The target was an ABM domain-containing protein from Actinomycetes.

Target sequence: MTPVSLTGRLVCATRADADLVEQLLPDHIALTRAEPGCLSFAVTRRIDEPLVWDVDELFDGEGSFRAHQARVAASEWGRRTAAIRRDYVVVGLG

Starting nanobody binder: QVQLVETGGGLVQPGGSLRLSCTASGFTFSDYAMTWYRQAPGKQRELVAVISSKGDYTNYTDSVRGRFTISRDNTKNMVYLQMNSLKPEDTAVYYCNVHSKRSWGQGTQVTVSS

In silico complex, binder last:
Amino acid sequence: MTPVSLTGRLVCATRADADLVEQLLPDHIALTRAEPGCLSFAVTRRIDEPLVWDVDELFDGEGSFRAHQARVAASEWGRRTAAIRRDYVVVGLG
Amino acid sequence: QVQLVETGGGLVQPGGSLRLSCTASGFTFSDYAMTWYRQAPGKQRELVAVISSKGDYTNYTDSVRGRFTISRDNTKNMVYLQMNSLKPEDTAVYYCNVHSKRSWGQGTQVTVSS
Repeated sequence: MTPVSLTGRLVCATRADADLVEQLLPDHIALTRAEPGCLSFAVTRRIDEPLVWDVDELFDGEGSFRAHQARVAASEWGRRTAAIRRDYVVVGLG
Repeated sequence: QVQLVETGGGLVQPGGSLRLSCTASGFTFSDYAMTWYRQAPGKQRELVAVISSKGDYTNYTDSVRGRFTISRDNTKNMVYLQMNSLKPEDTAVYYCNVHSKRSWGQGTQVTVSS
């Protein structure tokens, strides 16, 4: 089995975007942590850069990671935060 | 600031057992999967075992499967590695890690020798 990790940053351009992230993130975290194959999922707002969150995801394999991406794309989180910049690195695919 | 402190290493004979402990601080421990790595002299660090944030999933590198058991206690911010049936090939410094944080402790030396 090859775990898939995603690390990086969610980078808001405006305070309005950051407020939206803060509003929607608790449900997004809870739903992701309930997914089969989610080993860990953390999204943490930086203290010194309050428009930036650190993102740290680990899934048990590519199948679980792809299922997660599909669920997010169809979710309120995915729709409403789609324009917010993501600087991600994924390791463990293919 | 992430801090990881490994203890429990020592000198044992082949076939012996050791239990390693790792105390973690500086992050929300129960949100993260935890990993044990080891590094023998002159070699790269290698993955030994992983445990999910809830502790309900574990996996191991093939050379230790069936001999080592990873576990965690989220109330104490501790991760453990029970090592049974130790072999000279298990001689290494053992490190715990939170997968993507890149912070390392000093590690704990395990030496398996007759």

All structures and binding effects described here were computed, and none was tested by experiment.

Once D31K/H99N was in the binder's sequence, predicted affinity was lower. In the starting design, Asp31 formed a salt bridge with target Arg33, and His99 rested against target Ser5 and Leu58. The mutant had no reliable bound pose, plausibly because lysine put a positive charge beside another. The starting design was kept.

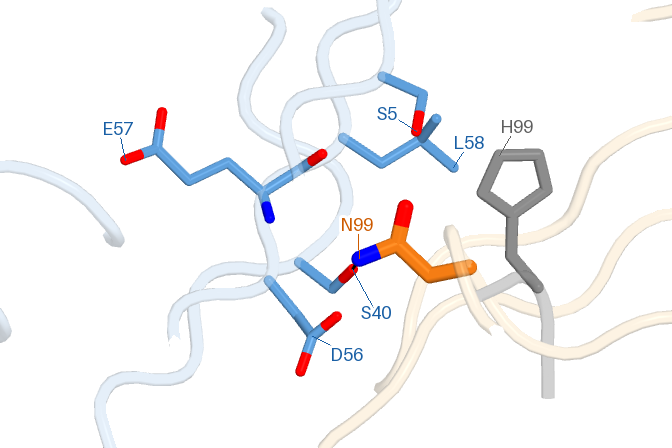
H99N near target Ser5 and Leu58, with the old side chain gray, the new one orange and target residues blue. In every panel, a dashed line is a polar contact in that particular model; the description keeps to bonds found in a majority of the models.

Of the starting design and the D31K/G55V/H99N/K101P mutant, the better predicted binder was the starting design. Binder Gly55 and Lys101 had made no consistent target contact, and replacing them did not rescue the other two replacements. Again, the complex could not be modeled with confidence.

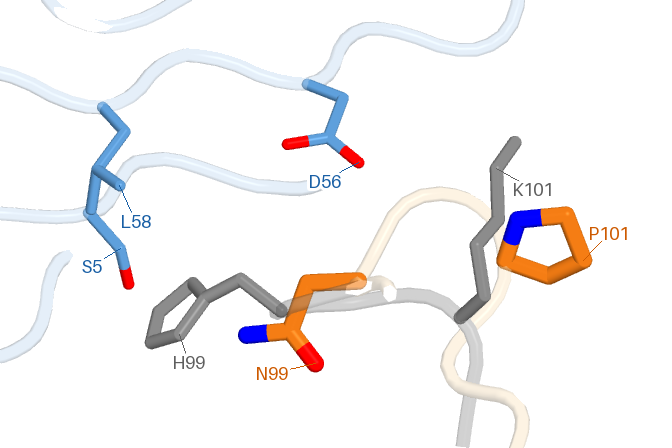
H99N and K101P overlaid on the earlier pose, near target Ser5, Asp56 and Leu58.

Mutant Y57H/S100G was flagged for higher predicted affinity and became the best design so far. Binder Tyr57 had touched target Met1 and Leu39; histidine kept Leu39 and hydrogen-bonded to target Asp60. Binder Val50 also gained contact with Leu39. Gly100 gave up serine's hydrogen bond to target Asp56, so that bond appeared dispensable.

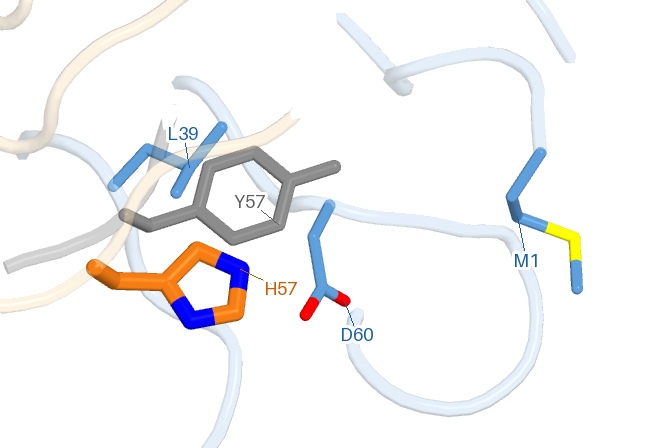
Y57H with target Met1, Leu39 and Asp60.

The bottom line on D31T/K101R was poorer predicted binding than the best design so far. No dependable pose emerged. Binder Lys101 had only grazed target Asp56, so the likelier cause was threonine at 31, which is neutral and cannot form a salt bridge with target Arg33.

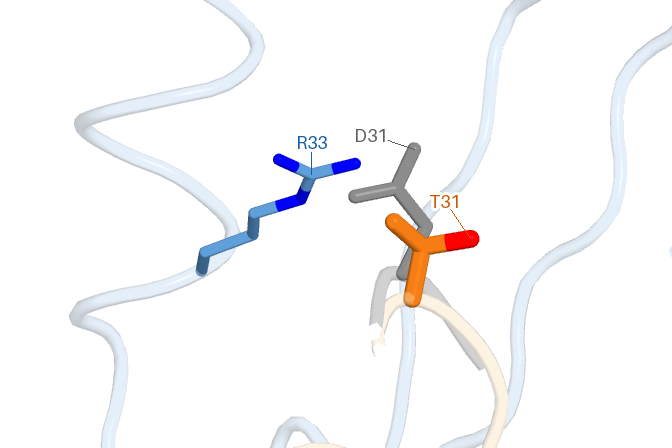
D31T beside target Arg33.

With A33F/H57L in place, predicted affinity was far lower, and the pose was uncertain. Binder Ala33 had sat against target Leu39, its backbone hydrogen-bonded to target Ser40, and so close an approach may leave no room for a phenyl ring. Leucine also could not reproduce histidine's hydrogen bond to target Asp60.

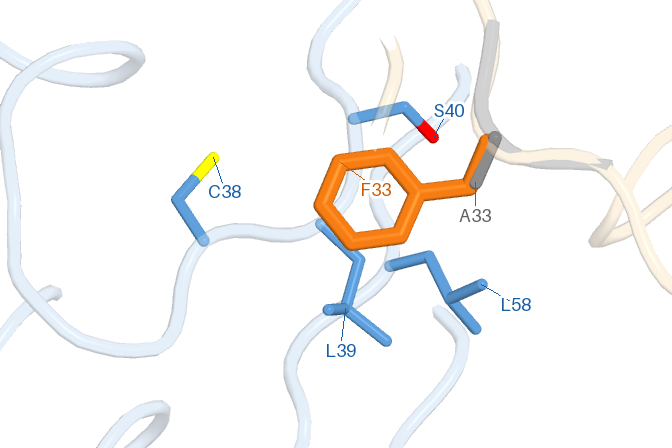
A33F overlaid on the earlier pose, near target Leu39, Ser40 and Leu58.

Between the best design so far and Y32P/S53L, the prediction strongly favored the former. The mutant could not be placed reliably. Binder Tyr32 had covered target Ala42 and Asp56, while Ser53 shared a backbone hydrogen bond with target Leu39. Proline removed the aromatic surface and may have distorted its loop; leucine's share of the loss was unclear.

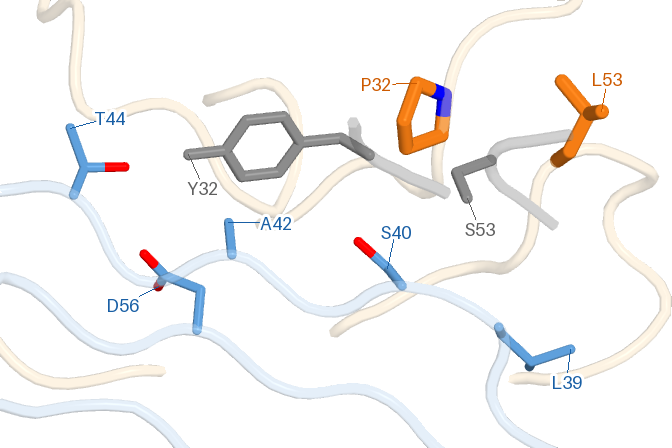
Y32P and S53L with target Leu39, Ser40, Ala42 and Asp56.

Mutant S52A/K54R/H57Y/H99G registered a large rise in predicted affinity and was carried forward. Binder Ala52 kept serine's contact with target Leu39, and a methyl group may suit that nonpolar neighbor better than a hydroxyl. The restored Tyr57 lay against target Leu39 and Asp60 without histidine's hydrogen bond, and position 54 still made no lasting contact.

Binder His99 had touched target Ser5 and Leu58 and bonded to the backbone of target Glu57, whereas glycine merely brushed Leu58. Elsewhere in the binder, Lys101 settled against target Asp56 and Val50 left Leu39. These contacts did not readily explain so large a gain, and no single replacement could be credited.

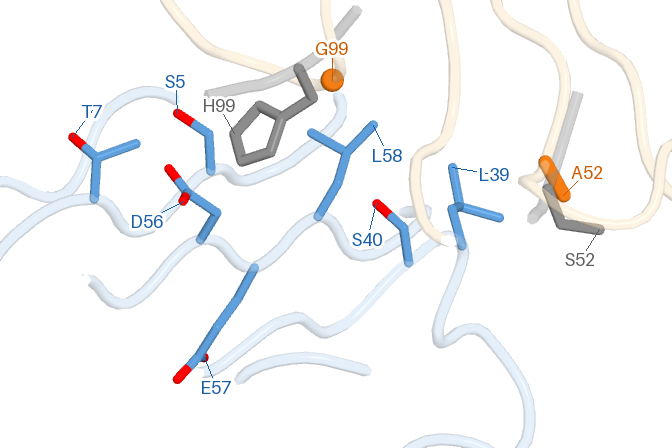
H99G and S52A with target Ser5, Leu39, Glu57 and Leu58.

The verdict on Y32E/N59E was much poorer predicted binding, with no trustworthy pose. Binder Tyr32 had leaned on target Ala42 and Asp56, and Asn59 on target Met1. Glutamate at 32 exchanged a broad ring for a negative charge near Asp56, which probably cost packing and added repulsion.

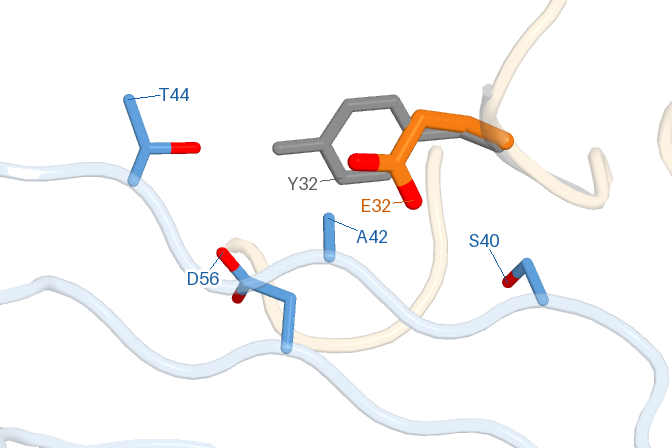
Y32E overlaid on the earlier pose, near target Ala42 and Asp56.

Once A33T/A52L/S53Y/G100D was introduced, expected affinity fell steeply, and no convincing complex formed. Binder Ala33, Ala52 and Ser53 had clustered around target Leu39 and Ser40, while Gly100 lightly touched target Ser5. Enlarging both alanines may have crowded this patch, although four simultaneous replacements left the cause open.

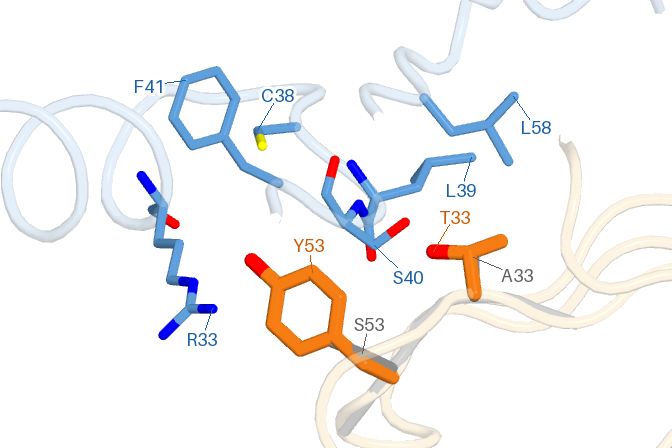
S53Y and A33T overlaid on the earlier pose, near target Arg33, Leu39 and Ser40.

Of the best design so far and D31N/N59L, neither was clearly the better predicted binder, so the replacements were not kept. Binder Asn31 held target Arg33 through a hydrogen bond instead of a salt bridge. Leu59 retained asparagine's contact with target Met1 and added target Leu39 and Asp60. Binder Tyr57 gained a hydrogen bond to Asp60, but Ser53 lost one to Leu39 and Lys101 lost its packing against target Asp56. Gains and losses may have canceled.

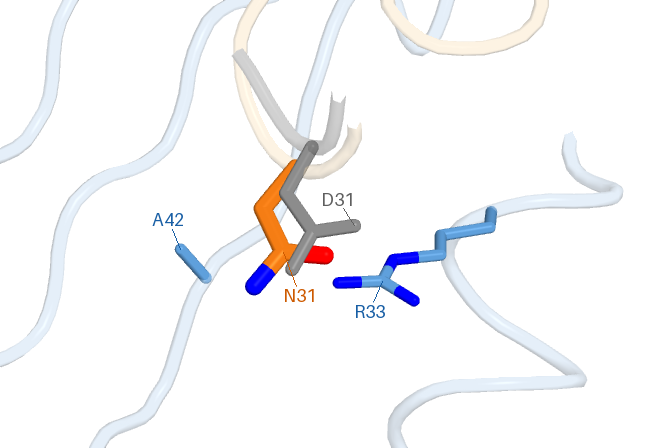
D31N with target Arg33 and Ala42.

Mutant D31G/S53R was flagged for far lower predicted affinity and had no settled pose. Glycine removed the binder's salt bridge to target Arg33. Arginine, replacing a serine that had hydrogen-bonded to the backbone of target Leu39, may also have brought an unwelcome positive charge close to Arg33.

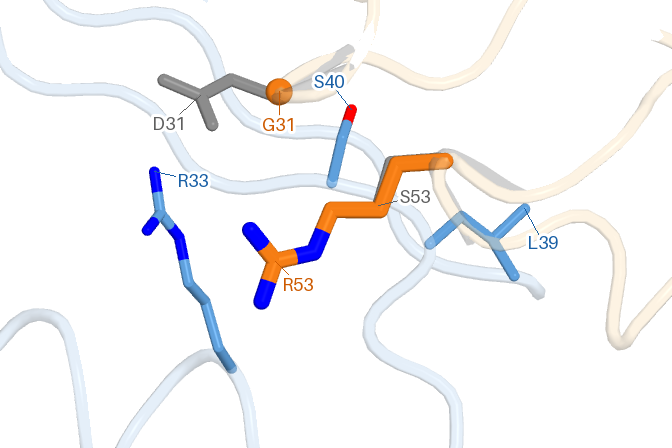
S53R and D31G overlaid on the earlier pose, near target Arg33, Leu39 and Ser40.

For D31V/R102Y, the upshot was much weaker predicted binding, without a credible pose. Binder Arg102 had only skimmed target Val89, so suspicion fell mainly on position 31. Valine offers neither a charge nor a side-chain hydrogen bond acceptor to target Arg33.

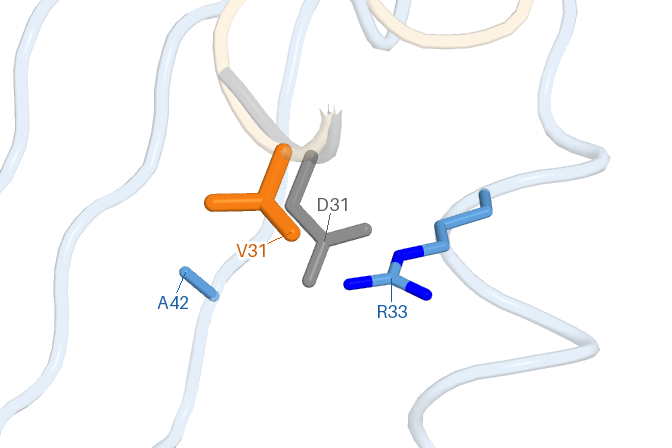
D31V with target Arg33 and Ala42.

With K101G/R102N in the sequence, predicted affinity was higher, making this the best design so far. Binder Gly101 barely reached target Asp56, where lysine had formed a salt bridge, and Asn102 lost arginine's faint contact with target Val89. In exchange, the backbone of binder Gly100 hydrogen-bonded to Asp56. Three consecutive glycines may have let the main chain approach more closely, a reminder that a salt bridge is not always worth preserving.

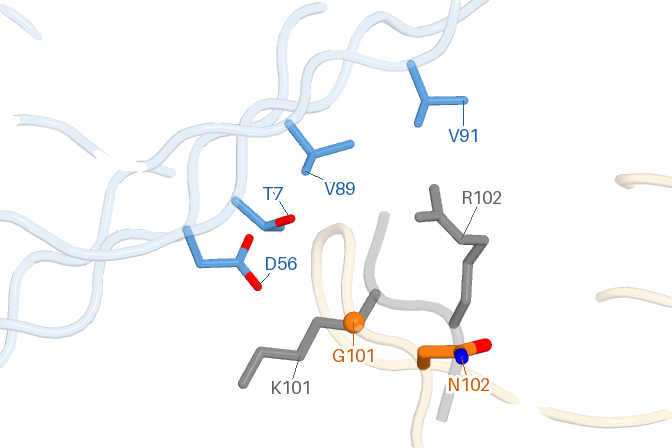
K101G and R102N with target Thr7, Asp56 and Val89.

Between Y32R/A52M/S53M/V98N and the best design so far, the latter was by far the better predicted binder. The mutant's placement was unresolved. It lacked the Tyr32 ring that had covered target Ala42 and Asp56, and it put long methionines where small residues had met target Leu39. Either could have hurt; binder Val98 had made only glancing contact with Asp56.

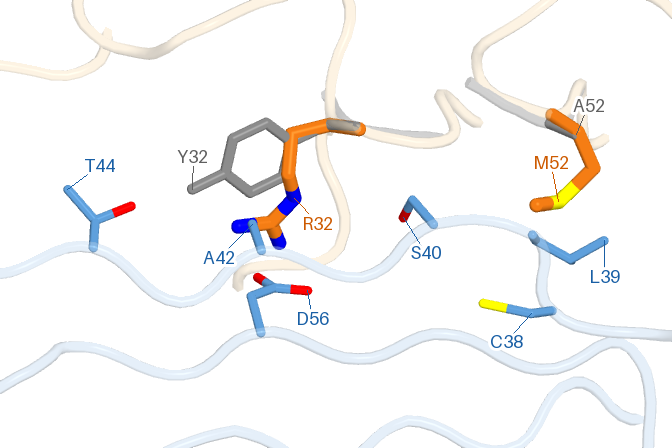
Y32R and A52M overlaid on the earlier pose, near target Leu39, Ala42 and Asp56.

Mutant A52S/R54K/G100S/N102R, which restored four starting residues, registered a large drop in predicted affinity. Binder Ser52 still touched target Leu39, and Ser100 kept the backbone bond to target Asp56 while adding another through its side chain. Lys54 and Arg102 grazed target Arg33 and Thr7, respectively, but binder Ser53 no longer rested on target Ser40. The contacts explained little, though burying hydroxyls can cost more in lost hydration than new bonds repay.

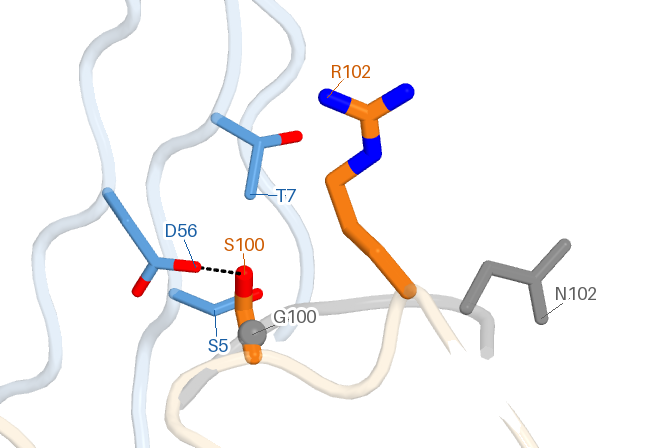
G100S and N102R with target Ser5, Thr7 and Asp56.

The bottom line on D31E/S53W was improved predicted binding, and both replacements were kept. Binder Glu31 preserved the salt bridge to target Arg33. Trp53 lost serine's side-chain hydrogen bond to target Leu39 but retained the backbone one, and lay against target Arg33 as well as Ser40. An indole ring pairs well with arginine's flat, charged end, which may have helped. Bulk at 53 alone was therefore unlikely to explain the earlier failures, all of which included other replacements.

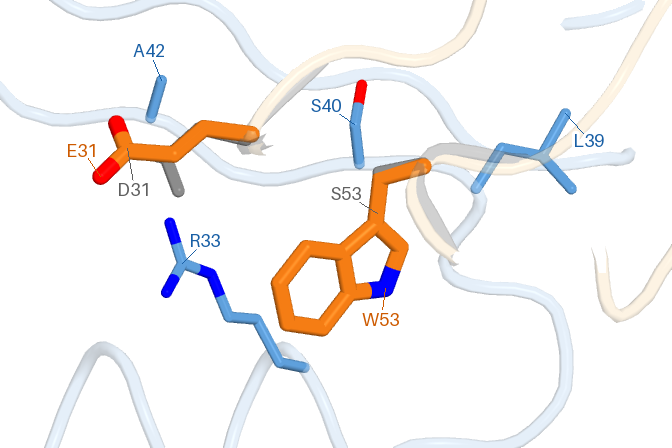
S53W and D31E with target Arg33, Leu39 and Ser40.

Once V50S/V98N was added, modeled affinity was far lower and the pose became unreliable. Binder Val50 had touched target Met1, and Val98 had just reached target Asp56. Making both polar may have weakened hydrophobic contact or unsettled the support for the binding loops.

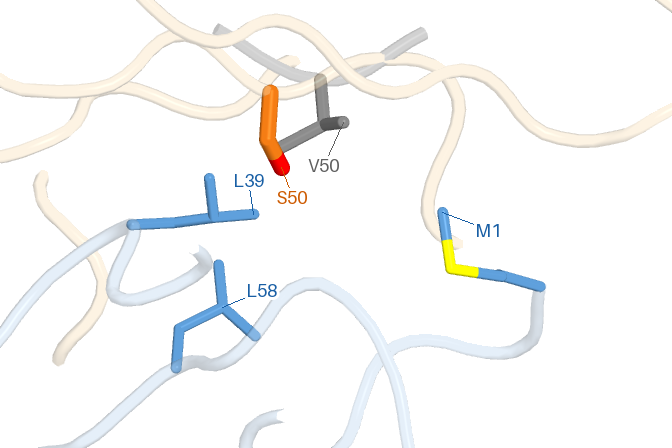
V50S with target Met1, Leu39 and Leu58.

Of the best design so far and Y57L/G100S, the former was predicted to bind much better. Binder Leu57 touched target Gly37 and Leu39 but lost tyrosine's contact with target Asp60. Ser100 added hydrogen bonds to target Asp56 and the Glu57 backbone, yet binder Glu31 lost its salt bridge and Val50 parted from target Met1. Local gains seemed to come at the expense of the wider fit.

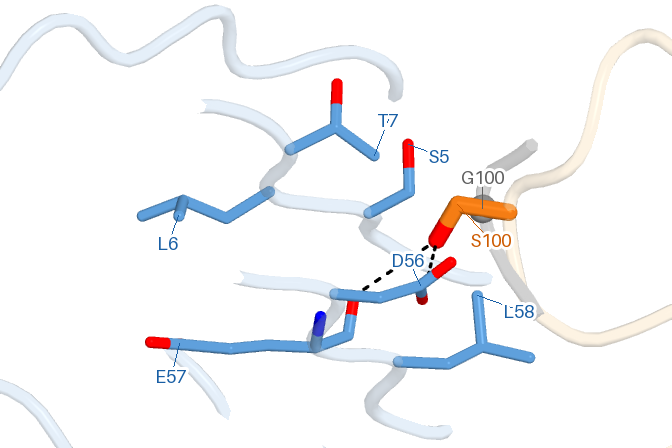
G100S with target Asp56, Glu57 and Leu58.

The best design overall was thus the one produced by D31E/S53W. It differed from the start by D31E/S52A/S53W/K54R/H99G/S100G/K101G/R102N and was predicted to bind far better, with a confidently modeled interface.

Final binder sequence: QVQLVETGGGLVQPGGSLRLSCTASGFTFSEYAMTWYRQAPGKQRELVAVIAWRGDYTNYTDSVRGRFTISRDNTKNMVYLQMNSLKPEDTAVYYCNVGGGNSWGQGTQVTVSS

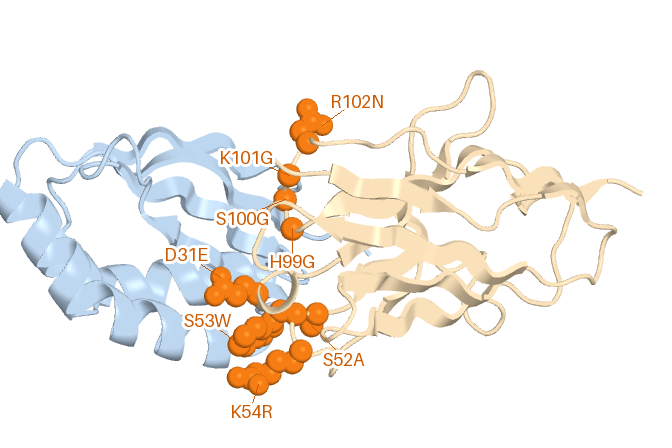
The final complex, with the target pale blue, the binder pale orange and side chains that differ from the start as orange spheres.

The predictions favored a binder that met target Arg33 with an acidic residue at 31 and tryptophan at 53, although asparagine at 31 was tolerated in one pairing. Around target Leu39 and Ser40, they favored small alanines at binder positions 33 and 52, with backbone hydrogen bonds from 33 and 53. Aromatic rings suited binder position 32, over target Ala42 and Asp56, and position 57, against target Leu39 and Asp60. Binder Leu47, Val50 and Asn59 gathered around target Met1, while glycines at 99 to 101 accompanied a backbone hydrogen bond to target Asp56.

The predictions disfavored mutants that left target Arg33 without an acid or amide partner at 31, removed binder Tyr32, enlarged alanine 33 or 52, put leucine at 57, added a side chain at 100, or made valines 50 and 98 polar. Because every mutant combined replacements, these preferences remained inferences, but overall they favored a close fit over simply adding hydrogen bonds.